# A nanobody against 2-succinyl-6-hydroxy-2,4-cyclohexadiene-1-carboxylate synthase

Bacterial target: MVIDEGGAGVPILLLHGLMGSARTWDGQVEWLRAFGRVFTFDAAGHGRAALPELSTEAFVADLAAATARIGEPMVVIGHSMGGLHGWMFAAAYPERVRALVVEDMAPDFRGRTAQDWARMIEAWPQPFPDADAVLNFFGPVAGRYFLRAFTHGPDGYRLHGAVTTFRDISEEWGTRDFWAQWDAVRVPALLIEGEHTITPAGQMRRMAERPGTRHVVVPDAGHLVHDDQPAAYRAEVSRFLTEVLA

Starting nanobody, numbered sequentially: QVQLVESGGGLVQAGGSLRLSCAASGRTSRLNSMGWFRQAPGKEREFVAAIYVYSGITYYADSVKGRFTISRDNAKNTVYLQMNSLKPEDTAVYYCAASRSPFLFSDPEGWYYWGQGTQVTVSS

The predicted pose of the binder on its target:
């Protein structure tokens, strides 16, 4: 579901990561309005029905349909899964994208298994009875992230999608790579890598070999870069947007 | 930076016990989890156990469940692995690892900080 977050001018589309939501961008929306009209998007299976097919192409087709009414080329900013969806979208619909930001995502996760952490997630003490329980379980950064993403029902906070859906999405990433699609992107791109990235070593640096790509490594940031180091994230994205929207 | 230092490895007879320690120092406040991996000669590094640093909730590989216990001393930033009922198959270099991710990967590349390892040898 596409949400109009306000602002005016160039459309800016924000794509969340696996197990995230449109709300995981809440800390970034206000300052992004200085650059354009901001839209957020809830991916299928994230607070809404999953797709019958969980391929990356199916998610990109859903995104393309959901944003069809945005009648001008967009700046696309994606975190993790949303970064992958962003570059896949830019490759498949080049006329729909004018610039791309990818936060902490890489094209080849083969050799990684989702089965172990699906079992770990199923064992999380859900529902978490209140916001403090979430913060105490995950810590202040990841806890705020999940508070924004989780469903808040009458008995507390819980995952806003099925663990099996999240597992199956990430398992597809383990069966293939997305290098060809990255190489096909024709627009300027900014790659933001956390110093403590979970992405496979060296891949984001290699992605930067594509012409028109800038790559930055944000010190003292993990996978949740815009949550770990919001000031540094804002500075780098603002610099990029100033250049590409000039 | 985070530095991890393991200790407690050694030679033990099958059926015996060892307790490994991993002291974390440096900027440890951002860590979400700590854990143990092991690597036998000629084998891939494999997951053993992990603990969420904020909640204390633990996870184990199936091969060690019921025999190994991971725990954490909050005051000392130290994680322990109590290894009971040891088998020759447990012989390996044991590595302490730490992560800033809320997800616990069995894959070693999901973990950013590593110790130097400590040898555990279990004789027949």
């Amino acid at each position: 579901m596409v949400i109009d977050e306000g602002g005016a001018g160039v459309p800016i589309l924000l794509l969340h990561g696996l197990m995230g939501s449109a709300r995981t961008w809440d800390g970034q929306v206000e300052w992004l309005r200085a650059f354009g009209r901001v839209f957020t998007f809830d991916a299928a299976g994230h607070g809404r029905a999953a797709l019958p097919e969980l391929s990356t192409e199916a998610f990109v087709a859903d995104l393309a349909a959901a944003t069809a009414r945005i009648g001008e080329p967009m700046v696309v900013i994606g975190h993790s899964m949303g970064g992958l969806h962003g570059w896949m979208f830019a490759a498949a619909y080049p006329e729909r994208v004018r610039a791309l930001v990818v936060e902490d995502m890489a094209p080849d996760f083969r050799g990684r298994t989702a089965q172990d952490w699906a079992r770990m997630i199923e064992a999380w003490p859900q529902p978490f009875p209140d916001a403090d329980a979430v913060l105490n379980f995950f810590g202040p950064v990841a806890g705020r992230y999940f508070l924004r993403a989780f469903t808040h029902g009458p008995d507390g906070y819980r995952l806003h999608g099925a663990v099996t859906t999240f597992r199956d999405i990430s398992e597809e990433w383990g069966t293939r790579d997305f290098w060809a699609q990255w190489d096909a992107v024709r627009v300027p791109a900014l790659l933001i890598e956390g110093e403590h990235t979970i992405t496979p070593a060296g891949q984001m640096r290699r992605m930067a070999e594509r012409p028109g790509t800038r790559h930055v490594v944000v010190p003292d940031a993990g996978h949740l870069v815009h949550d770990d180091q919001p000031a540094a994230y804002r500075a780098e994205v603002s610099r990029f947007l100033t250049e590409v929207l000039a | 930076q985070v530095q991890l230092v393991e200790s407690g490895g050694g030679l033990v007879q099958a059926g015996g016990s060892l307790r490994l320690s991993c002291a974390a120092s440096g900027r440890t406040s951002r860590l979400n989890s700590m854990g143990w991996f092991r690597q036998a000669p000629g084998k891939e590094r494999e997951f053993v156990a992990a603990i969420y640093v904020y909640s204390g909730i633990t996870y184990y590989a199936d091969s060690v469940k019921g025999r190994f216990t991971i725990s954490r001393d909050n005051a000392k930033n130290t994680v322990y692995l109590q290894m009971n009922s040891l088998k020759p198959e447990d012989t390996a270099v044991y590595y302490c690892a730490a992560s800033r991710s809320p997800f616990l990967f069995s894959d070693p590349e999901g973990w950013y900080y590593w110790g130097q390892g400590t040898q555990v040898t279990v004789s027949s």

All structures and binding changes here are computed predictions, not measurements.

## CDR3 contacts

Binder Phe103 rests against target Met19, Trp117, Ile121 and Phe146. If the first step changed phenylalanine 103 to serine, would binding suffer?

Result: Yes, predicted binding would suffer. Serine only grazes target Trp117 and Met120, probably leaving a hydrophobic pocket unfilled. Only improvements enter the parent sequence, the basis for each comparison, so this edit is dropped.

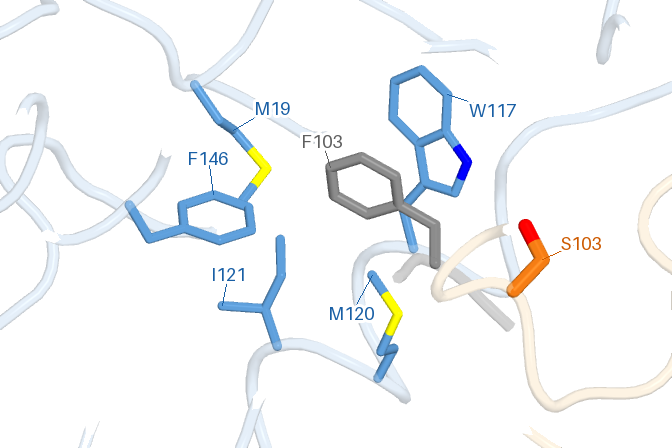
Phenylalanine 103 (gray) to serine (orange), with target Met19, Trp117, Ile121 and Phe146 (blue). Only one of the repeated predictions is pictured each time, with dashes for its possible hydrogen bonds; a bond that most other predictions lack is treated as absent in the text.

Binder Phe105 touches target Ile198, and binder Tyr112 touches target His196. Is changing phenylalanine 105 to glutamate and tyrosine 112 to methionine likely to strengthen binding?

Result: No, predicted binding weakens. Methionine keeps the histidine contact, but glutamate finds no lasting partner. Lost hydrophobic packing may be responsible, though neither edit is tested alone.

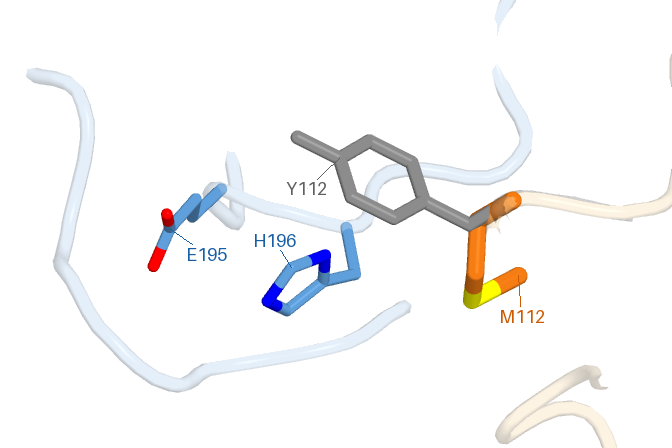
Tyrosine 112 to methionine, with target Glu195 and His196.

Binder Ser106 hydrogen-bonds to target Asp116. Does changing serine 106 to phenylalanine compromise recognition?

Result: No, modelled recognition is essentially unaffected. The ring lies against target Asp116 and Met120, perhaps offsetting the lost bond.

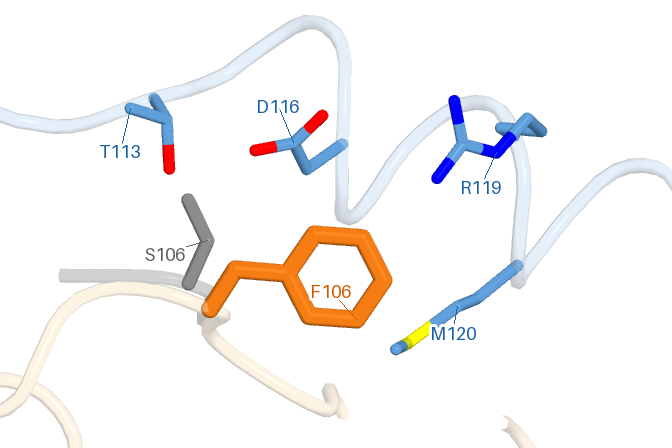
Serine 106 to phenylalanine, with target Asp116 and Met120.

## CDR2 beside target Phe137

Binder Tyr52 and Ser55 touch target Phe137, and the tyrosine hydrogen-bonds to target Trp124. True or false: changing tyrosine 52 to methionine and serine 55 to leucine would favor binding?

Result: False; predicted binding is far worse. No reliable bound arrangement emerges, so contacts cannot explain the loss or implicate either edit.

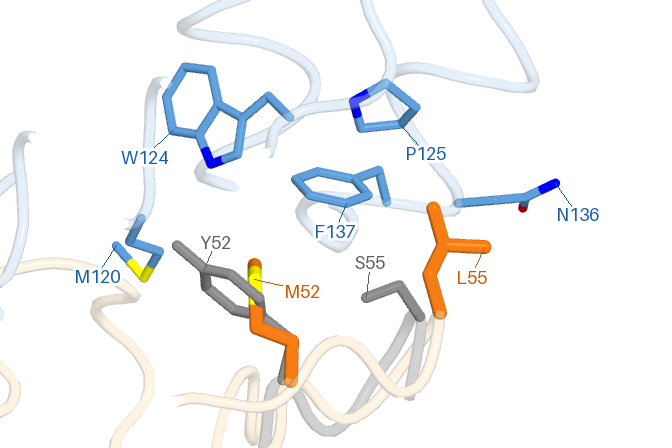
Tyrosine 52 to methionine and serine 55 to leucine, with target Trp124 and Phe137.

If this step changed only serine 55 to aspartate, against target Phe137, would binding suffer?

Result: Yes, it is expected to. The contact persists, but a charged group may be costly to shield from water beside an aromatic ring.

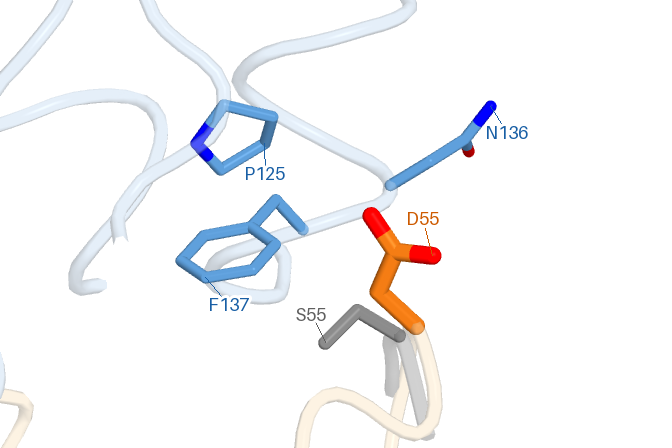
Serine 55 to aspartate, with target Pro125, Asn136 and Phe137.

## CDR3 in and around the pocket

Binder Ser101 brushes target Ile198, while binder Phe103 occupies the pocket. Is changing serine 101 to asparagine and phenylalanine 103 to tryptophan likely to strengthen binding?

Result: Yes, predicted binding improves, and both edits enter the parent sequence. Asparagine hydrogen-bonds to the backbone of target His196 and His223 and packs against Ile198. Tryptophan meets target Trp117, Phe146, His223 and Leu224. Either the new bonds or the larger ring could help.

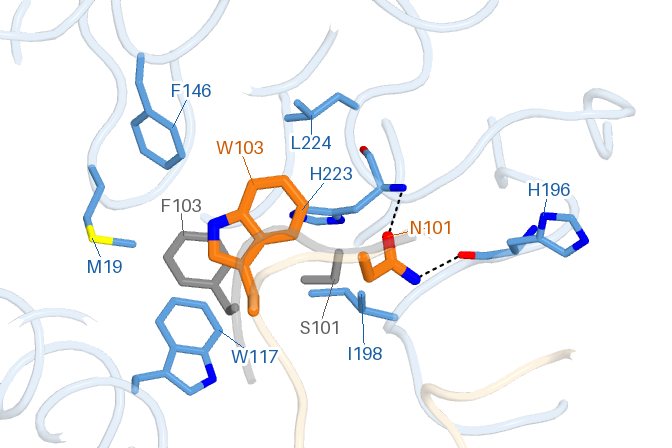
Serine 101 to asparagine and phenylalanine 103 to tryptophan, with target Trp117, His196 and His223.

Binder Trp111 has no persistent target contact. Does changing tryptophan 111 to tyrosine compromise recognition?

Result: No, modelled recognition improves, and the edit is kept. Tyrosine also lacks a stable partner, although binder Arg100 now reaches target Gly222. Direct contacts do not explain the gain; loop shape might.

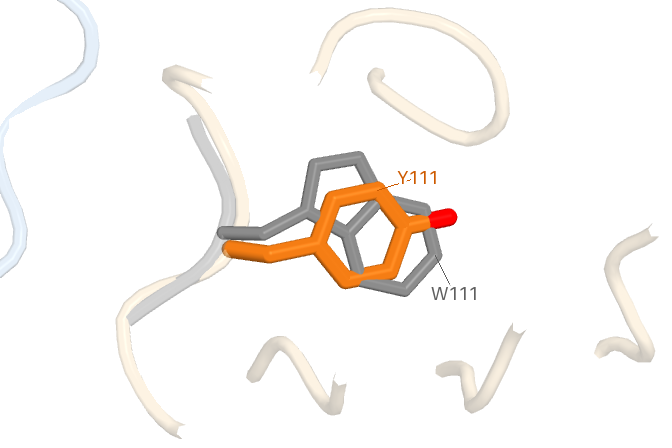
Tryptophan 111 to tyrosine, with no target residue close enough to draw.

Binder Pro102 touches target Ala142. True or false: relative to the parent sequence, changing proline 102 to isoleucine would favor binding?

Result: True, as modelled, and the edit carries forward. Isoleucine settles against target Met120 and Phe138, where its branched hydrocarbon plausibly covers the nonpolar surface better.

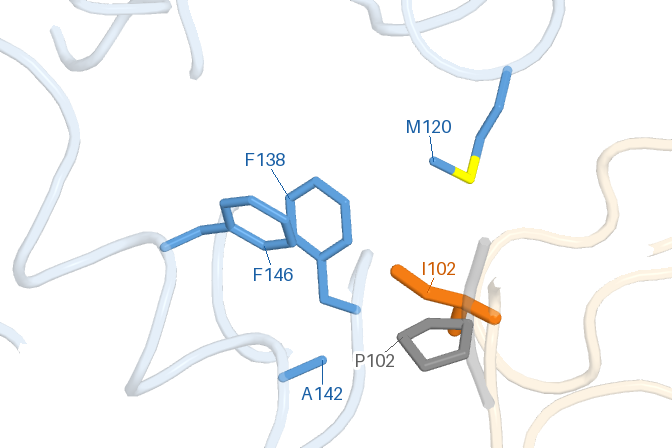
Proline 102 to isoleucine, with target Met120, Phe138 and Ala142.

Binder Ile57 touches target Ala123 and Phe137; binder Trp103 contacts target Met19, Trp117, Met120, Phe146, Ile198 and His223. If this step changed isoleucine 57 to valine and tryptophan 103 to phenylalanine, would binding suffer?

Result: No, predicted binding would hold steady. Valine retains isoleucine's partners, and phenylalanine still meets target Trp117, Met120 and His223. Smaller hydrophobic groups apparently suffice.

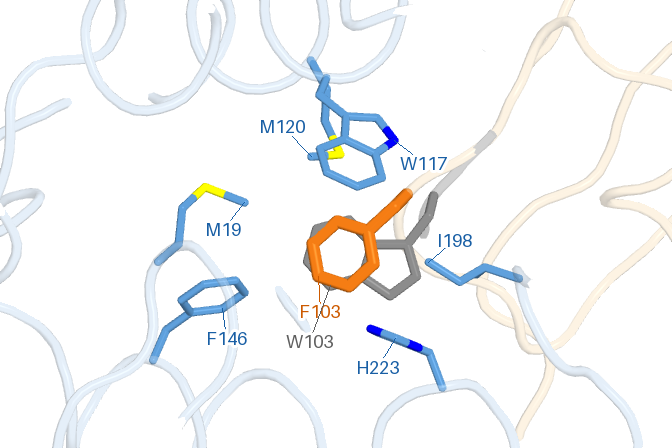
Tryptophan 103 to phenylalanine, with target Trp117, Met120 and His223.

In that same pocket, is changing tryptophan 103 to phenylalanine alone likely to strengthen binding?

Result: No, the prediction is neutral, so tryptophan stays. Phenylalanine touches target Met120, His223 and Leu224. This hints that binder Asn101 drives the earlier paired gain, though the loop has since changed.

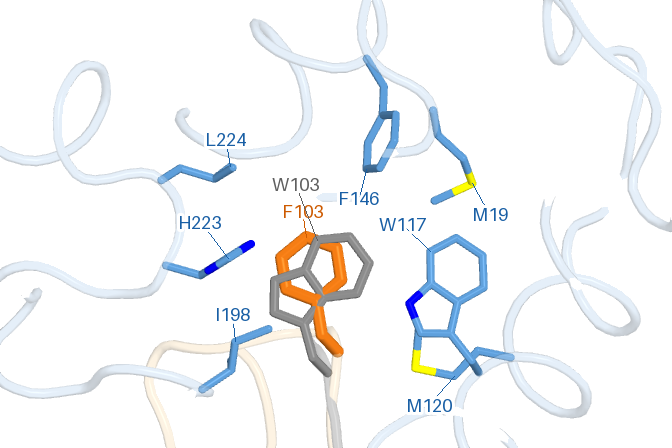
Tryptophan 103 to phenylalanine, with target Met120, His223 and Leu224.

## Contacts across the three loops

Binder Asn32, in CDR1, grazes target Phe138. Does changing asparagine 32 to glycine compromise recognition?

Result: No, computed recognition is about the same. Glycine makes no lasting contact, suggesting that the original touch contributes little.

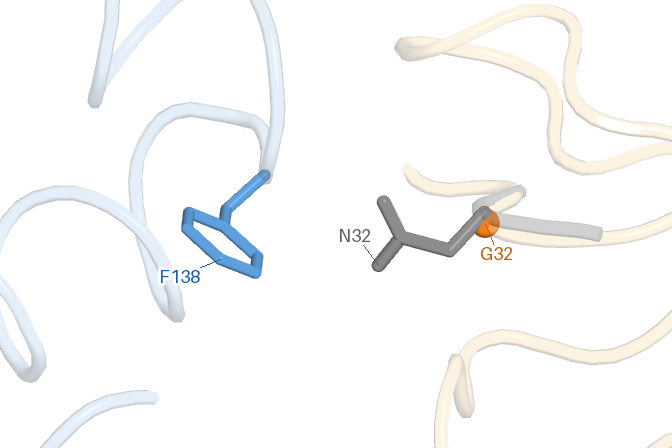
Asparagine 32 to glycine, with target Phe138.

Binder Ile102 contacts target Met120 and Phe138; binder Tyr112 touches target His196 and hydrogen-bonds to Thr197's backbone. True or false: changing isoleucine 102 to leucine and tyrosine 112 to aspartate would favor binding?

Result: False; predicted binding is essentially unchanged. Leucine packs loosely, and binder Arg100 loses its salt bridge to target Asp228. Aspartate's new hydrogen bond to target His196 may compensate.

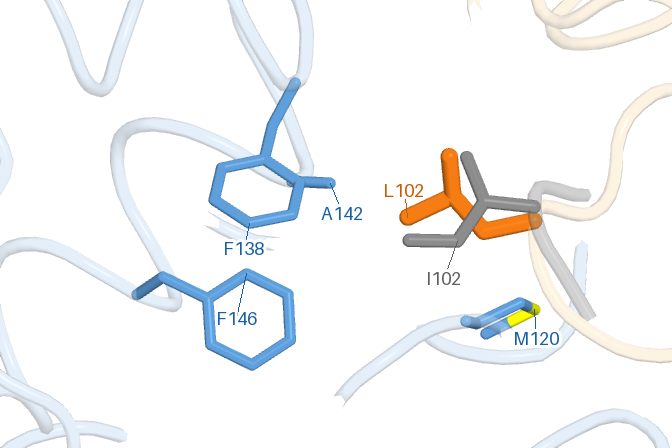
Isoleucine 102 to leucine, with target Met120, Phe138, Ala142 and Phe146.

Binder Ile57 leans on target Ala123 and Phe137. If this step changed isoleucine 57 to threonine, would binding suffer?

Result: No, it is expected to hold steady. Threonine only skims target Phe137, so close packing here seems dispensable.

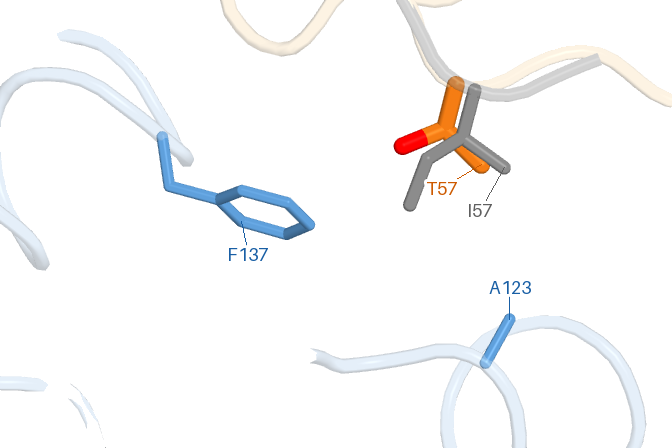
Isoleucine 57 to threonine, with target Ala123 and Phe137.

Binder Ser106 hydrogen-bonds to target Asp116 through both backbone and side chain. Is changing serine 106 to asparagine likely to strengthen binding?

Result: No, the modelled effect is neutral. Asparagine still bonds to that aspartate. With phenylalanine also tolerated, the position appears permissive.

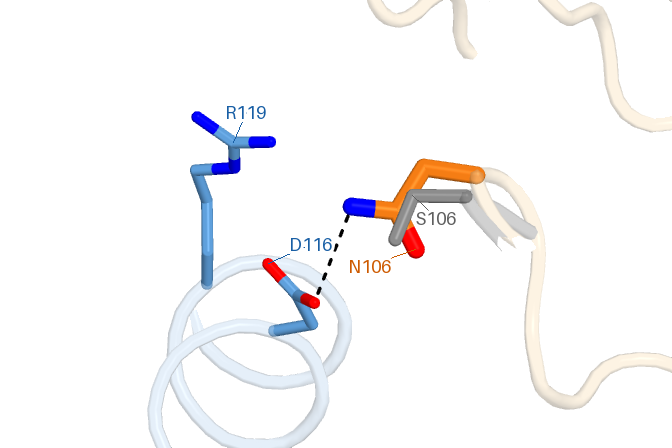
Serine 106 to asparagine, with target Asp116 and Arg119.

Binder Ser55 still sits against target Phe137. Does changing serine 55 to methionine compromise recognition?

Result: Yes, predicted recognition is compromised. Methionine touches target Asn136 and Phe137, but binder Trp103 loses target His223, and binder Phe105 loses its backbone bond to target Asp116. Extra bulk may shift the nanobody.

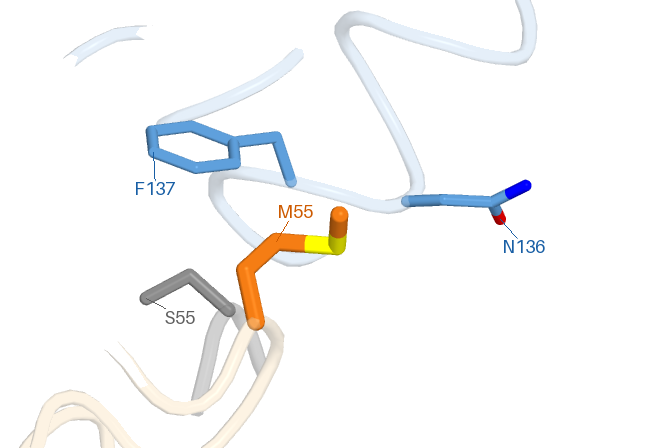
Serine 55 to methionine, with target Asn136 and Phe137.

Binder Arg100 touches target His196 and forms salt bridges with Asp220 and Asp228; binder Ser55 adjoins target Phe137. True or false: changing serine 55 to arginine and arginine 100 to tyrosine would favor binding?

Result: False; computed binding falls sharply. The new arginine keeps the Phe137 contact, and tyrosine hydrogen-bonds to target Asp220 but cannot form salt bridges. Lost charge pairing and bulk at binder position 55 may both contribute.

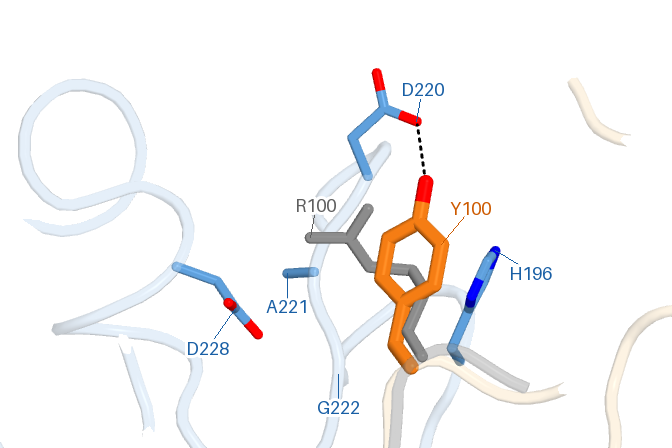
Arginine 100 to tyrosine, with target His196, Asp220 and Asp228.

Binder Phe105 now lies against target Asp116 and Arg119, its backbone hydrogen-bonded to the aspartate. If this step changed phenylalanine 105 to lysine, would binding suffer?

Result: Yes, predicted binding would suffer. Lysine merely brushes target Asp116 despite their opposite charges. The ring's packing probably matters more, consistent with the earlier glutamate variant.

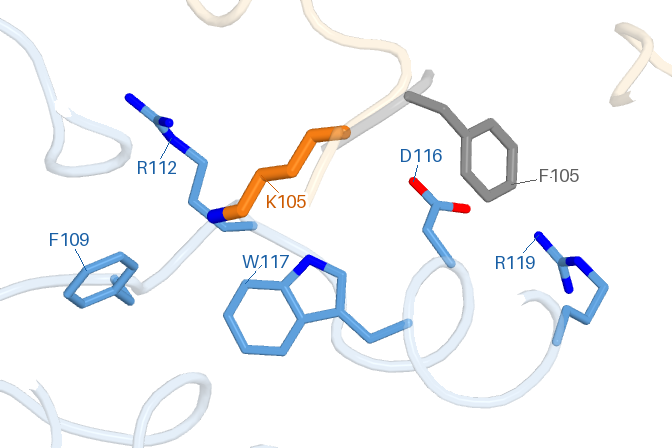
Phenylalanine 105 to lysine, with target Arg112, Asp116 and Arg119.

## The whole interface

The best design combines serine 101 to asparagine, proline 102 to isoleucine, phenylalanine 103 to tryptophan and tryptophan 111 to tyrosine. Its interface is confidently modelled, and its predicted binding is far better than the starting nanobody's.

Final sequence: QVQLVESGGGLVQAGGSLRLSCAASGRTSRLNSMGWFRQAPGKEREFVAAIYVYSGITYYADSVKGRFTISRDNAKNTVYLQMNSLKPEDTAVYYCAASRNIWLFSDPEGYYYWGQGTQVTVSS

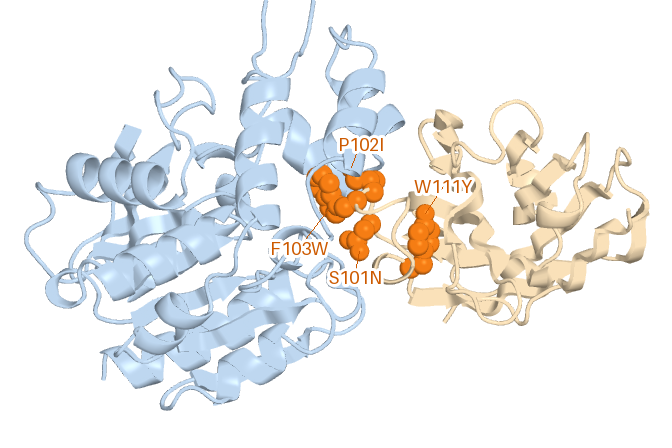
The final complex, with target pale blue, binder pale orange and changed side chains as orange spheres.

What does this target want from a binder? The predictions favor an aromatic ring at binder position 103 for the hydrophobic pocket, isoleucine at 102 beside it, and phenylalanine at 105. Tyrosine is preferred to tryptophan at 111, for unclear reasons. Paired edits suggest keeping asparagine at 101 for bonds to the target backbone, and arginine at 100 opposite target Asp220 and Asp228.

In CDR2, the predictions favor a small, neutral serine at 55, and keeping Tyr52 is prudent. Binder positions 32, 57 and 106 tolerate the replacements tried. The edits to avoid are larger or charged side chains at 55, charge at 105, and shrinking 103 to a small polar residue.